# Substitutions in a minibinder against a MarR-type protein

The target is an HTH marR-type domain-containing protein from an unclassified Novosphingobium: MLEYAPYLFRSIANRLGQADSSYLAQNFGVGLNEWSCIALLALEPNIPATRICDVSGFDKGVISRSINSLETKGLVRGALAPNRSRLRLINLTPDGWRLYHETRAYAREREERLLAGLSKAERVNLTRMLNVVHANMRKSEGS

The starting design is a 76-residue helical minibinder: SEEEEERKRLEEYLESLRMEKIHLLKKMVEVKKSKGDDYKLMQNFLDMTPEEAFNKLQEKLNYNERMIKIVKKKLS

Structure prediction before any mutation:
């Protein structure tokens, strides 16, 4: 069980999701999927919804509902790309940026507690290895 | 009016672009100050040299500044 990486991934993700969902709902009135979109848009602004799906791993329906909800809340906006009349790019509003920054302290604290006991070098290697595993999963989903 | 609402949307977008600019500039400073692998803990830089990470941020900043000019012209 402890030597089976997919089980560990599921267990860790479920526990993080429960804690994060409670905090976000209580303090900011957003769900975990909505916050994930906000965090991604802070990392990579000016992207279409399809890019959000590709990076997040969530299906199109989940992303569409999350973006619509965030727009209703005034946290994101779509705009047409310059010289691309049909491509809609999604960005954080000023309120979306403020929410992102307010949640960063929480996210940083969560990461530090999660990774306690790992050296800086070990944390870099862990993130690198997780990105390899993440890329392998995208290949499997593409078939 | 529709014109007043469009102006408000453009002003909101301009404010958002300025917040994005500050975010990008801050990340560029952090990459320059990083020693060894410190910058790799910043998202999206794990497989990049410090120079490559800085150049990628510069590309994003160039696009951001172009958008600011476009929106400012529409508001003028």
């Amino acid at each position: 069980m402890l030597e089976y990486a997919p089980y560990l991934f599921r267990s860790i993700a479920n526990r993080l999701g429960q804690a994060d969902s409670s905090y976000l709902a209580q303090n900011f009135g957003v769900g975990l999927n909505e916050w994930s979109c906000i965090a991604l848009l802070a990392l990579e602004p000016n992207i279409p919804a399809t890019r959000i799906c590709d990076v997040s791993g969530f299906d199109k329906g989940v992303i569409s509902r999350s973006i619509n909800s965030l727009e209703t809340k005034g946290l994101v906006r779509g705009a047409l790309a310059p010289n691309r009349s049909r491509l809609r790019l999604i960005n954080l509003t000023p309120d979306g940026w403020r929410l992102y920054h307010e949640t960063r302290a929480y996210a940083r604290e969560r990461e530090e507690r999660l990774l306690a006991g790992l050296s800086k070098a070990e944390r870099v290697n862990l993130t690198r290895m997780l990105n390899v595993v993440h890329a392998n999963m995208r290949k499997s989903e593409g078939s | 009016s529709e014109e007043e609402e469009e102006r408000k949307r453009l002003e909101e977008y301009l404010e958002s672009l300025r917040m994005e600019k500050i975010h990008l500039l801050k990340k560029m400073v952090e990459v320059k100050k990083s020693k060894g692998d410190d910058y790799k803990l910043m998202q999206n830089f794990l497989d990049m040299t410090p120079e490559e990470a800085f150049n990628k941020l510069q590309e994003k900043l160039n696009y951001n500044e172009r958008m600011i000019k476009i929106v400012k012209k529409k508001l003028s």

The binder's first helix lies across target Pro45, Pro94, Trp97 and Tyr100, a largely nonpolar patch flanked by Arg77 and Arg98. Its second helix meets target Leu43, and its third reaches target loop residues Asn46 and Pro82.

Every structure here, and every gain, loss or lack of change, is computed rather than measured. Each step modifies the template, meaning the best design so far.

## Step 1: His23Phe

In what direction, if any, would His23Phe move predicted binding?

Result: Sharply downward. Binder His23, in the first helix, rests against target Trp97 and Tyr100 and hydrogen-bonds to the Ala42 backbone. With phenylalanine, the binder cannot be placed reliably. The spot may suit histidine's particular combination of size and polarity.

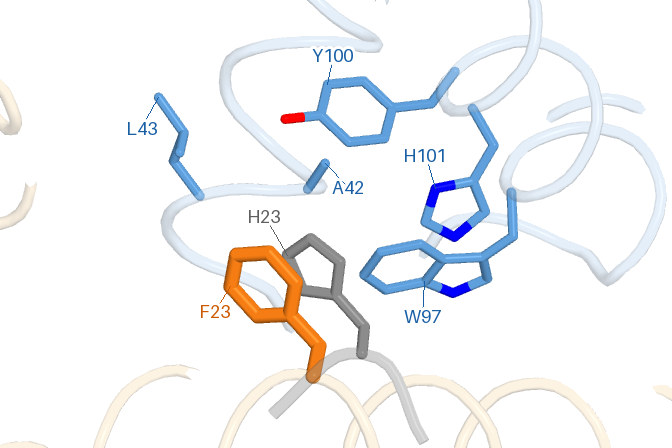
His23Phe, with the old side chain gray, the new one orange, and target residues including Ala42, Trp97 and Tyr100 blue. Each close-up shows one of several predicted models, with close polar atoms joined by dashes; the text follows the consensus of the predictions, so the two can differ.

## Step 2: Leu46Phe

Does Leu46Phe strengthen or weaken the modelled complex?

Result: Strengthens it, and Phe46 enters the template. Leucine in this binder loop only grazes target Asn131, whereas phenylalanine settles against target Leu43 and Val55, plausibly covering these nonpolar residues with its broad ring. Binder Tyr13 also gains contact with target Ala79, and binder Lys27 hydrogen-bonds to the target backbone at Ala42 and Leu43.

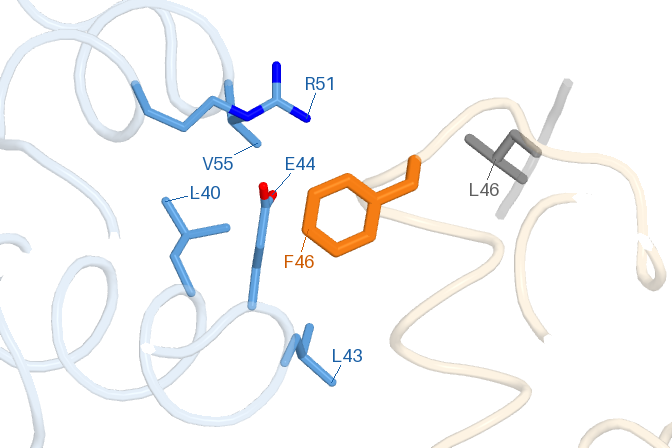
Leu46Phe near target Leu43 and Val55, with the old binder overlaid on the new pose.

## Step 3: Leu41Tyr

Is Leu41Tyr expected to weaken or strengthen binding?

Result: Weaken it. Binder Leu41, in the second helix, touches target Leu43, Tyr100 and Arg104, while tyrosine keeps only Leu43. The backbone of binder Asp37 loses its hydrogen bond to target Arg104, and a new bond from binder Asn44 to target Asn131 apparently cannot compensate.

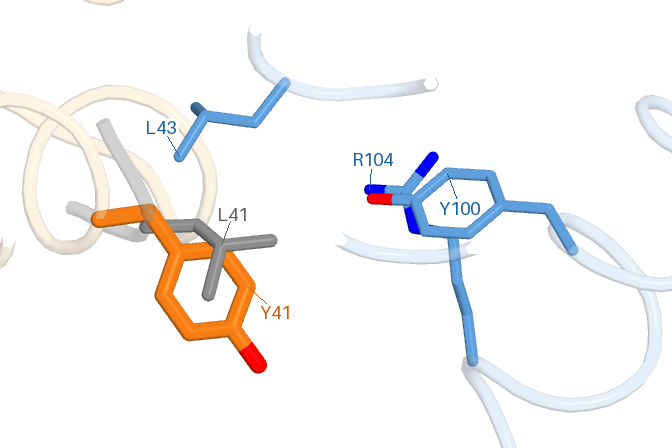
Leu41Tyr beside target Leu43, Tyr100 and Arg104.

## Step 4: Leu41Ile

Which way, if at all, would Leu41Ile move computed binding?

Result: Downward. Isoleucine also retains only target Leu43. Binder Lys27 loses its bond to target Ala42, and binder Asp37 loses its bond to target Arg104 and its packing against Arg108. Since even an isomer falls short, leucine's shape probably matters as well as its hydrophobicity.

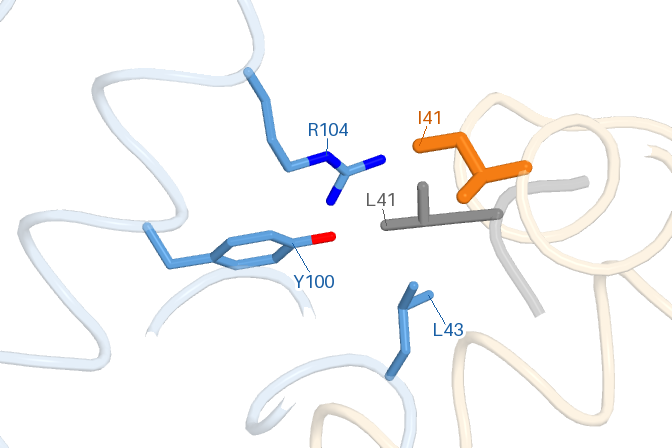
Leu41Ile beside target Leu43, Tyr100 and Arg104.

## Step 5: Tyr13Asn

Does Tyr13Asn strengthen or weaken the predicted complex?

Result: Weakens it greatly. Tyr13, in the binder's first helix, covers target Ala79 and Leu80. Asparagine merely brushes target Arg77 and seems too small and polar to replace the ring. Binder Glu12 also leaves target Thr93, and binder Glu20 and Asp37 lose hydrogen bonds to target Asn46 and Arg104, respectively.

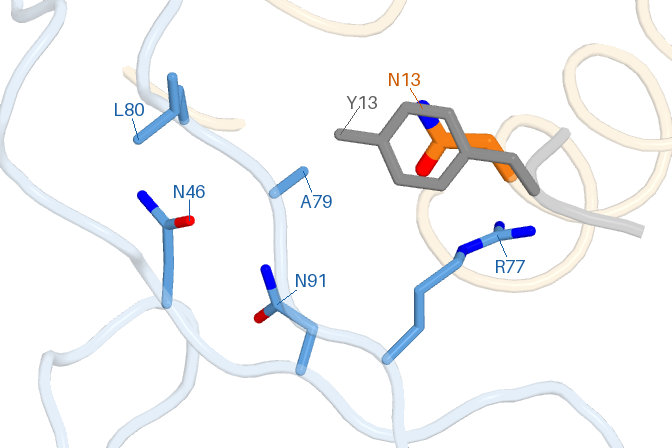
Tyr13Asn near target Arg77, Ala79 and Leu80.

## Step 6: Glu12Gln and Met19Asp

Do Glu12Gln and Met19Asp weaken or strengthen predicted binding?

Result: They weaken it severely. In the template's first helix, Glu12 forms a salt bridge with target Arg77, and Met19 lies on target Pro94 and Trp97. The variant has no dependable bound arrangement. Losing the charge pair or pressing a carboxylate against nonpolar rings could each be responsible.

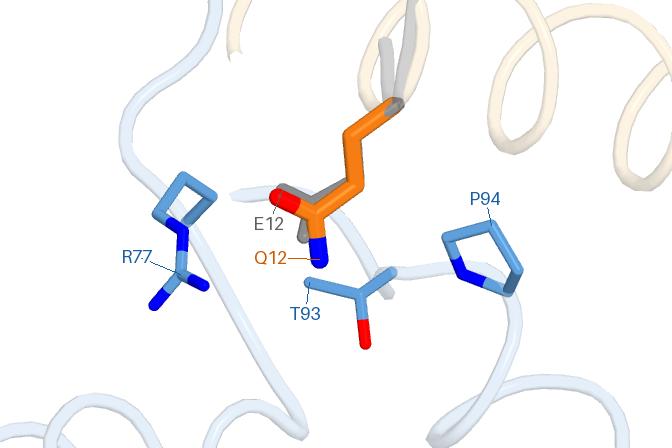
Glu12Gln near target Arg77, Thr93 and Pro94, with the variant overlaid on the earlier pose.

## Step 7: Phe46Lys and Lys56Gln

In what direction, if any, would Phe46Lys and Lys56Gln move modelled binding?

Result: Far downward. The pair replaces the binder ring on target Leu43 and Val55 with a charge, and removes the third-helix lysine that pairs with target Glu44, although that lysine also sits near the like-charged target Arg51. No trustworthy pose emerges, and either substitution may contribute.

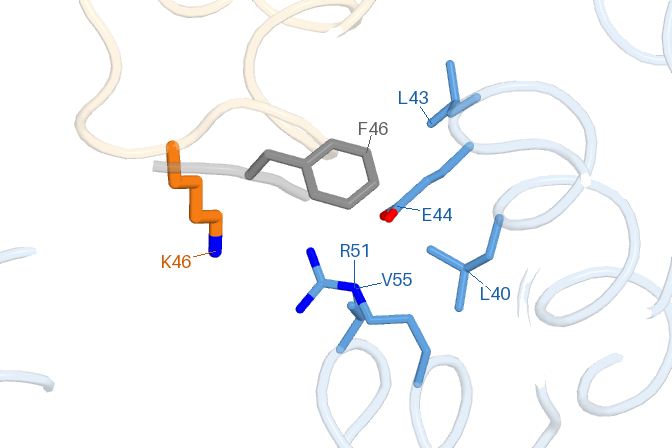
Phe46Lys near target Leu43 and Val55, with the variant overlaid on the earlier pose.

## Step 8: Leu10Val and Ile70Val

Do Leu10Val and Ile70Val strengthen or weaken the computed complex?

Result: They weaken it greatly. Binder Leu10 in the first helix and Ile70 in the third skim target Leu80 and Pro82, respectively, and neither valine holds a contact. Binder Glu20 and Asp37 again lose their hydrogen bonds to target Asn46 and Arg104. The small local changes hardly explain the drop, though valine's poor helix propensity might contribute.

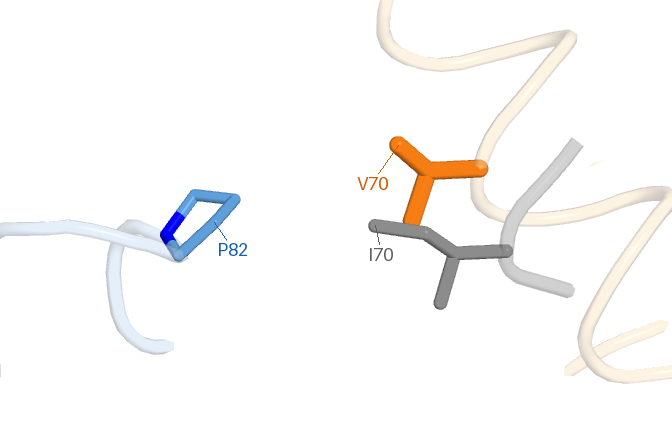
Ile70Val beside target Pro82.

## Step 9: Glu15Asp and His23Ser

Are Glu15Asp and His23Ser expected to weaken or strengthen binding?

Result: Weaken it, by a wide margin. Both shorten side chains on the binder's first helix, where Glu15 reaches target Pro94 and Arg98 and His23 meets target Ala42, Trp97 and Tyr100. The variant's placement is uncertain, so a poorer fit at either position remains an inference.

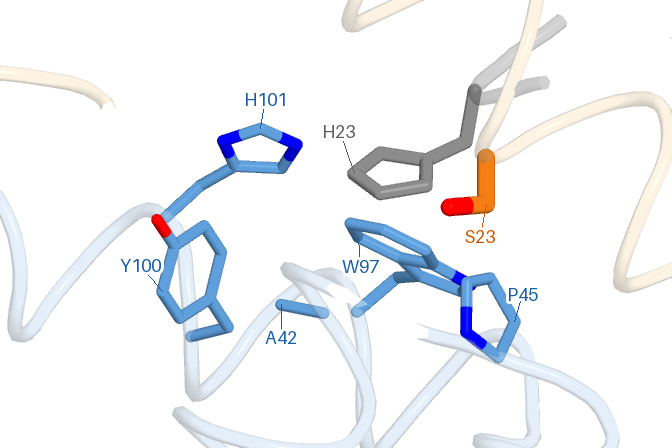
His23Ser near target Ala42, Trp97 and Tyr100.

## Step 10: Asp38Ala

Which way, if at all, would Asp38Ala move predicted binding?

Result: Steeply downward. Asp38, in a binder loop, hydrogen-bonds to target Tyr100 and forms a salt bridge with Arg104, and alanine can do neither. Binder Phe46 picks up target Arg51, but binder Tyr13 and Lys27 lose their gains from step 2. The aspartate appears to anchor this pose.

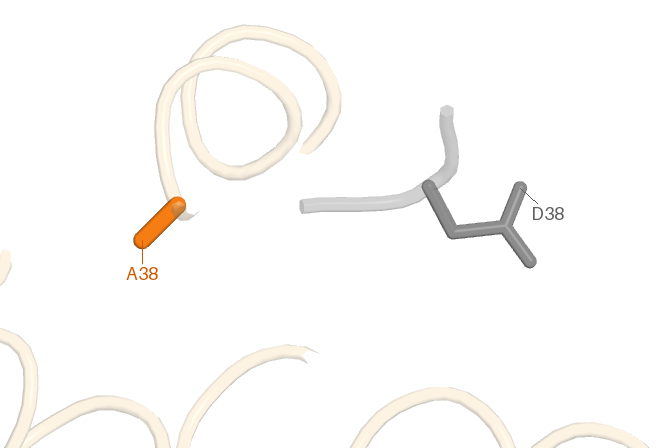
Asp38Ala, with the old binder overlaid on the new pose and no target residue near enough to draw.

## Step 11: Glu15Ile

Does Glu15Ile strengthen or weaken the modelled complex?

Result: Weakens it. Isoleucine preserves the packing against target Pro94 but gives up the salt bridge to Arg98, which probably helps in this pose. Elsewhere, binder Tyr63 gains contact with target Leu89, while binder Lys56 stops packing against target Glu44.

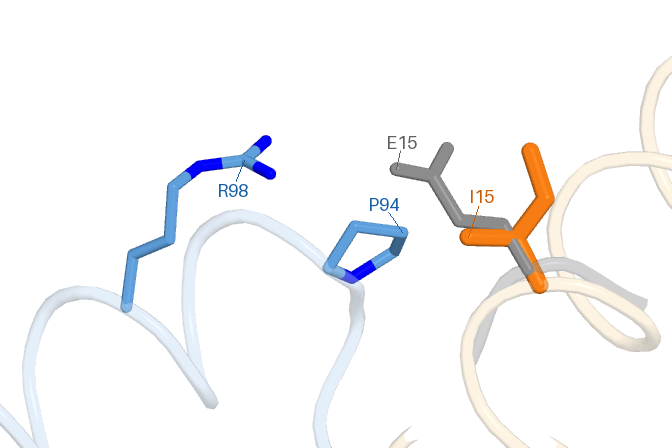
Glu15Ile beside target Pro94 and Arg98.

## Step 12: Glu20Asp

Does Glu20Asp weaken or strengthen computed binding?

Result: Weakens it severely. Glu20, in the binder's first helix, lies against target Pro45 and Trp97 and hydrogen-bonds to Asn46. With aspartate, no reliable complex emerges. One possibility is that a negative charge held closer to the helix is poorly tolerated beside those rings.

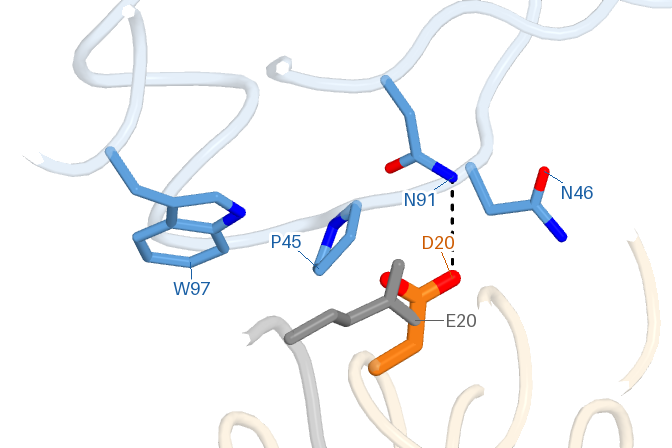
Glu20Asp among target Pro45, Asn46, Asn91 and Trp97.

## Step 13: Glu20Asn and Asp37Asn

In what direction, if any, would Glu20Asn and Asp37Asn move predicted binding?

Result: Upward, and both join Phe46 in the template. Binder Asn20 keeps target Pro45 and hydrogen-bonds to Asn91 and Trp97. Asparagine is about the size of aspartate, but its neutral amide can donate as well as accept hydrogen bonds, which may suit this spot. In the binder loop, Asn37 gives up Asp37's links to target Arg104 and Arg108. Neither substitution can be credited alone.

The pose also shifts. Binder Gln43 and Asn44 engage target Leu40, while binder Glu15 loses its salt bridge to target Arg98 and binder His23 its bond to target Ala42.

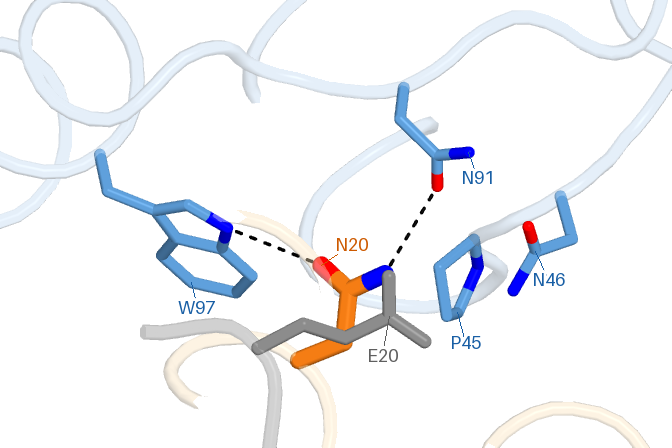
Glu20Asn among target Pro45, Asn46, Asn91 and Trp97.

## Step 14: Lys56Arg

Does Lys56Arg strengthen or weaken the predicted complex?

Result: Does neither appreciably, so the template keeps lysine. Binder Lys56 now only grazes target Glu44. Arginine forms a salt bridge with it but also approaches the positive target Arg51, so attraction and repulsion may roughly cancel.

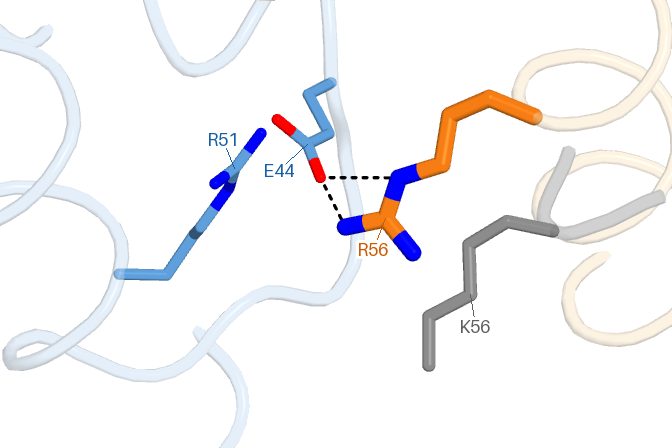
Lys56Arg beside target Glu44 and Arg51.

## Step 15: Tyr39Gln

Is Tyr39Gln expected to weaken or strengthen binding?

Result: Weaken it. Tyr39, in the binder's second helix, scarcely reaches target Asn131, and glutamine makes no lasting contact. The effect may be indirect, since binder Gln43 leaves target Leu40 and binder Asn44 loses hydrogen bonds to target Leu40 and Glu44.

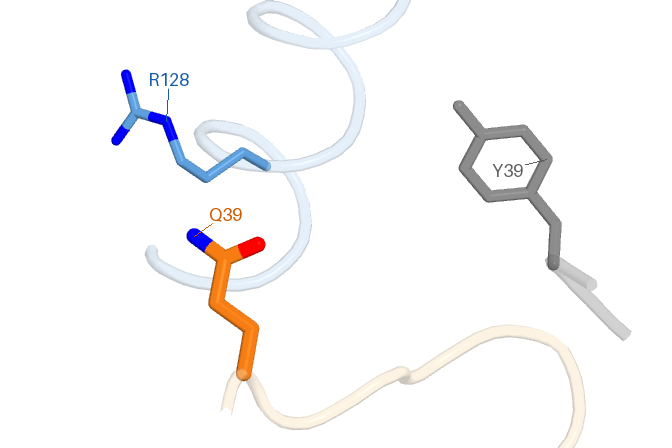
Tyr39Gln near target Arg128, with the old binder overlaid on the new pose.

## Step 16: Lys40Glu

Which way, if at all, would Lys40Glu move modelled binding?

Result: Far downward. Lys40, in the binder's second helix, has no stable target partner, whereas glutamate forms a salt bridge with target Arg108. The pose shifts, and binder Tyr13 gains target Asn46 and Pro82, but binder Glu12 leaves target Thr93 and Pro94, and binder Asn20 loses its bond to target Trp97. The new charge pair may pull the binder out of a better fit.

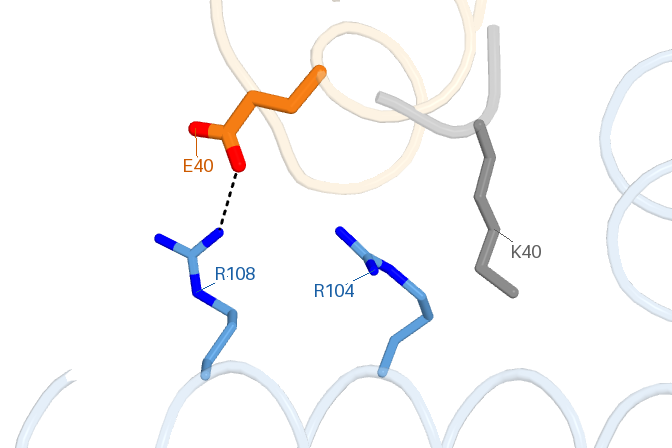
Lys40Glu near target Arg104 and Arg108, with the old binder overlaid on the new pose.

## Step 17: His23Tyr and Tyr39Phe

Do His23Tyr and Tyr39Phe strengthen or weaken the computed complex?

Result: They weaken it greatly. Template His23 still rests on target Trp97 and Tyr100, while Tyr39 only brushes target Asn131. The variant cannot be positioned with confidence. Step 1 makes the larger ring at position 23 a likely cause, but the hydroxyl lost at 39 cannot be excluded.

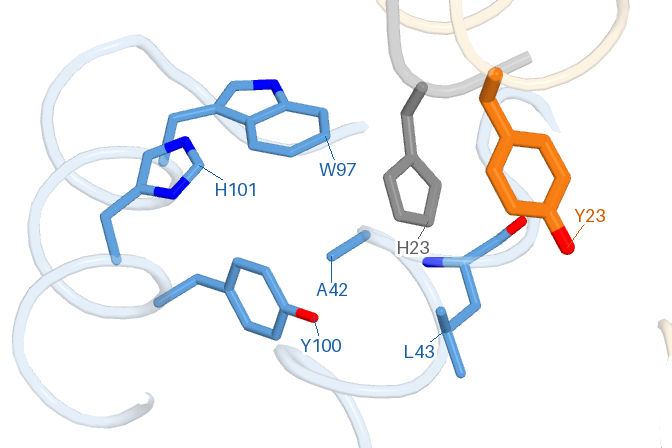
His23Tyr near target Ala42, Trp97 and Tyr100.

## The resulting design

The best design carries Glu20Asn, Asp37Asn and Leu46Phe: SEEEEERKRLEEYLESLRMNKIHLLKKMVEVKKSKGNDYKLMQNFFDMTPEEAFNKLQEKLNYNERMIKIVKKKLS

It is predicted to bind far better than the start, and its modelled interface is a confident one.

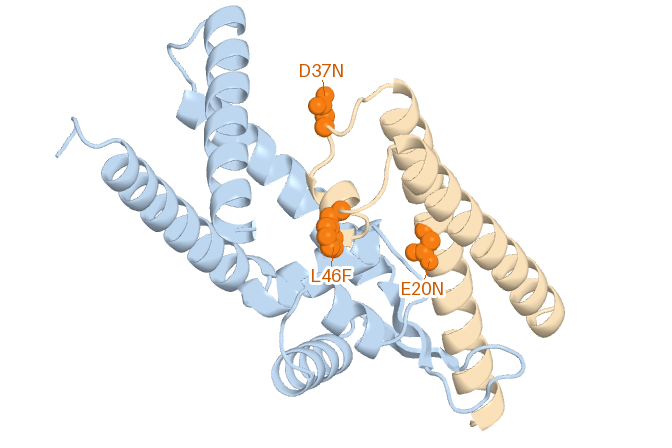
The whole final complex, with the target pale blue, the binder pale orange and the side chains changed from the start as orange spheres.

## What does this target want from a binder?

The predictions favor a first helix fitted closely to target Pro45, Pro94, Trp97 and Tyr100, using a nonpolar Met19, a neutral amide at 20 and histidine at 23. Binder Tyr13 adds an aromatic contact with target Ala79, Ser16 bonds to the target Leu92 backbone, and glutamates at 12 and 15 meet target Arg77 and Pro94, respectively.

Further along the binder, they favor leucine at 41, aspartate at 38 and phenylalanine at 46, although that evidence predates the shift in step 13 and none is a main contact afterward. In the final pose, binder Gln43, Asn44 and Phe45 engage the region around target Leu40 and Glu44, perhaps supported by binder Tyr39. The third helix offers Tyr63 and Asn64 to target Asn46, and nonpolar Met67 and Ile70 to target Pro82.

The predictions disfavor larger rings at binder position 23, aspartate at 20, a small polar residue at 13, isoleucine at 15 and glutamate at 40. They also caution against assuming that a conservative substitution is harmless, or that an added salt bridge helps when it brings a like charge close or displaces the rest of the interface.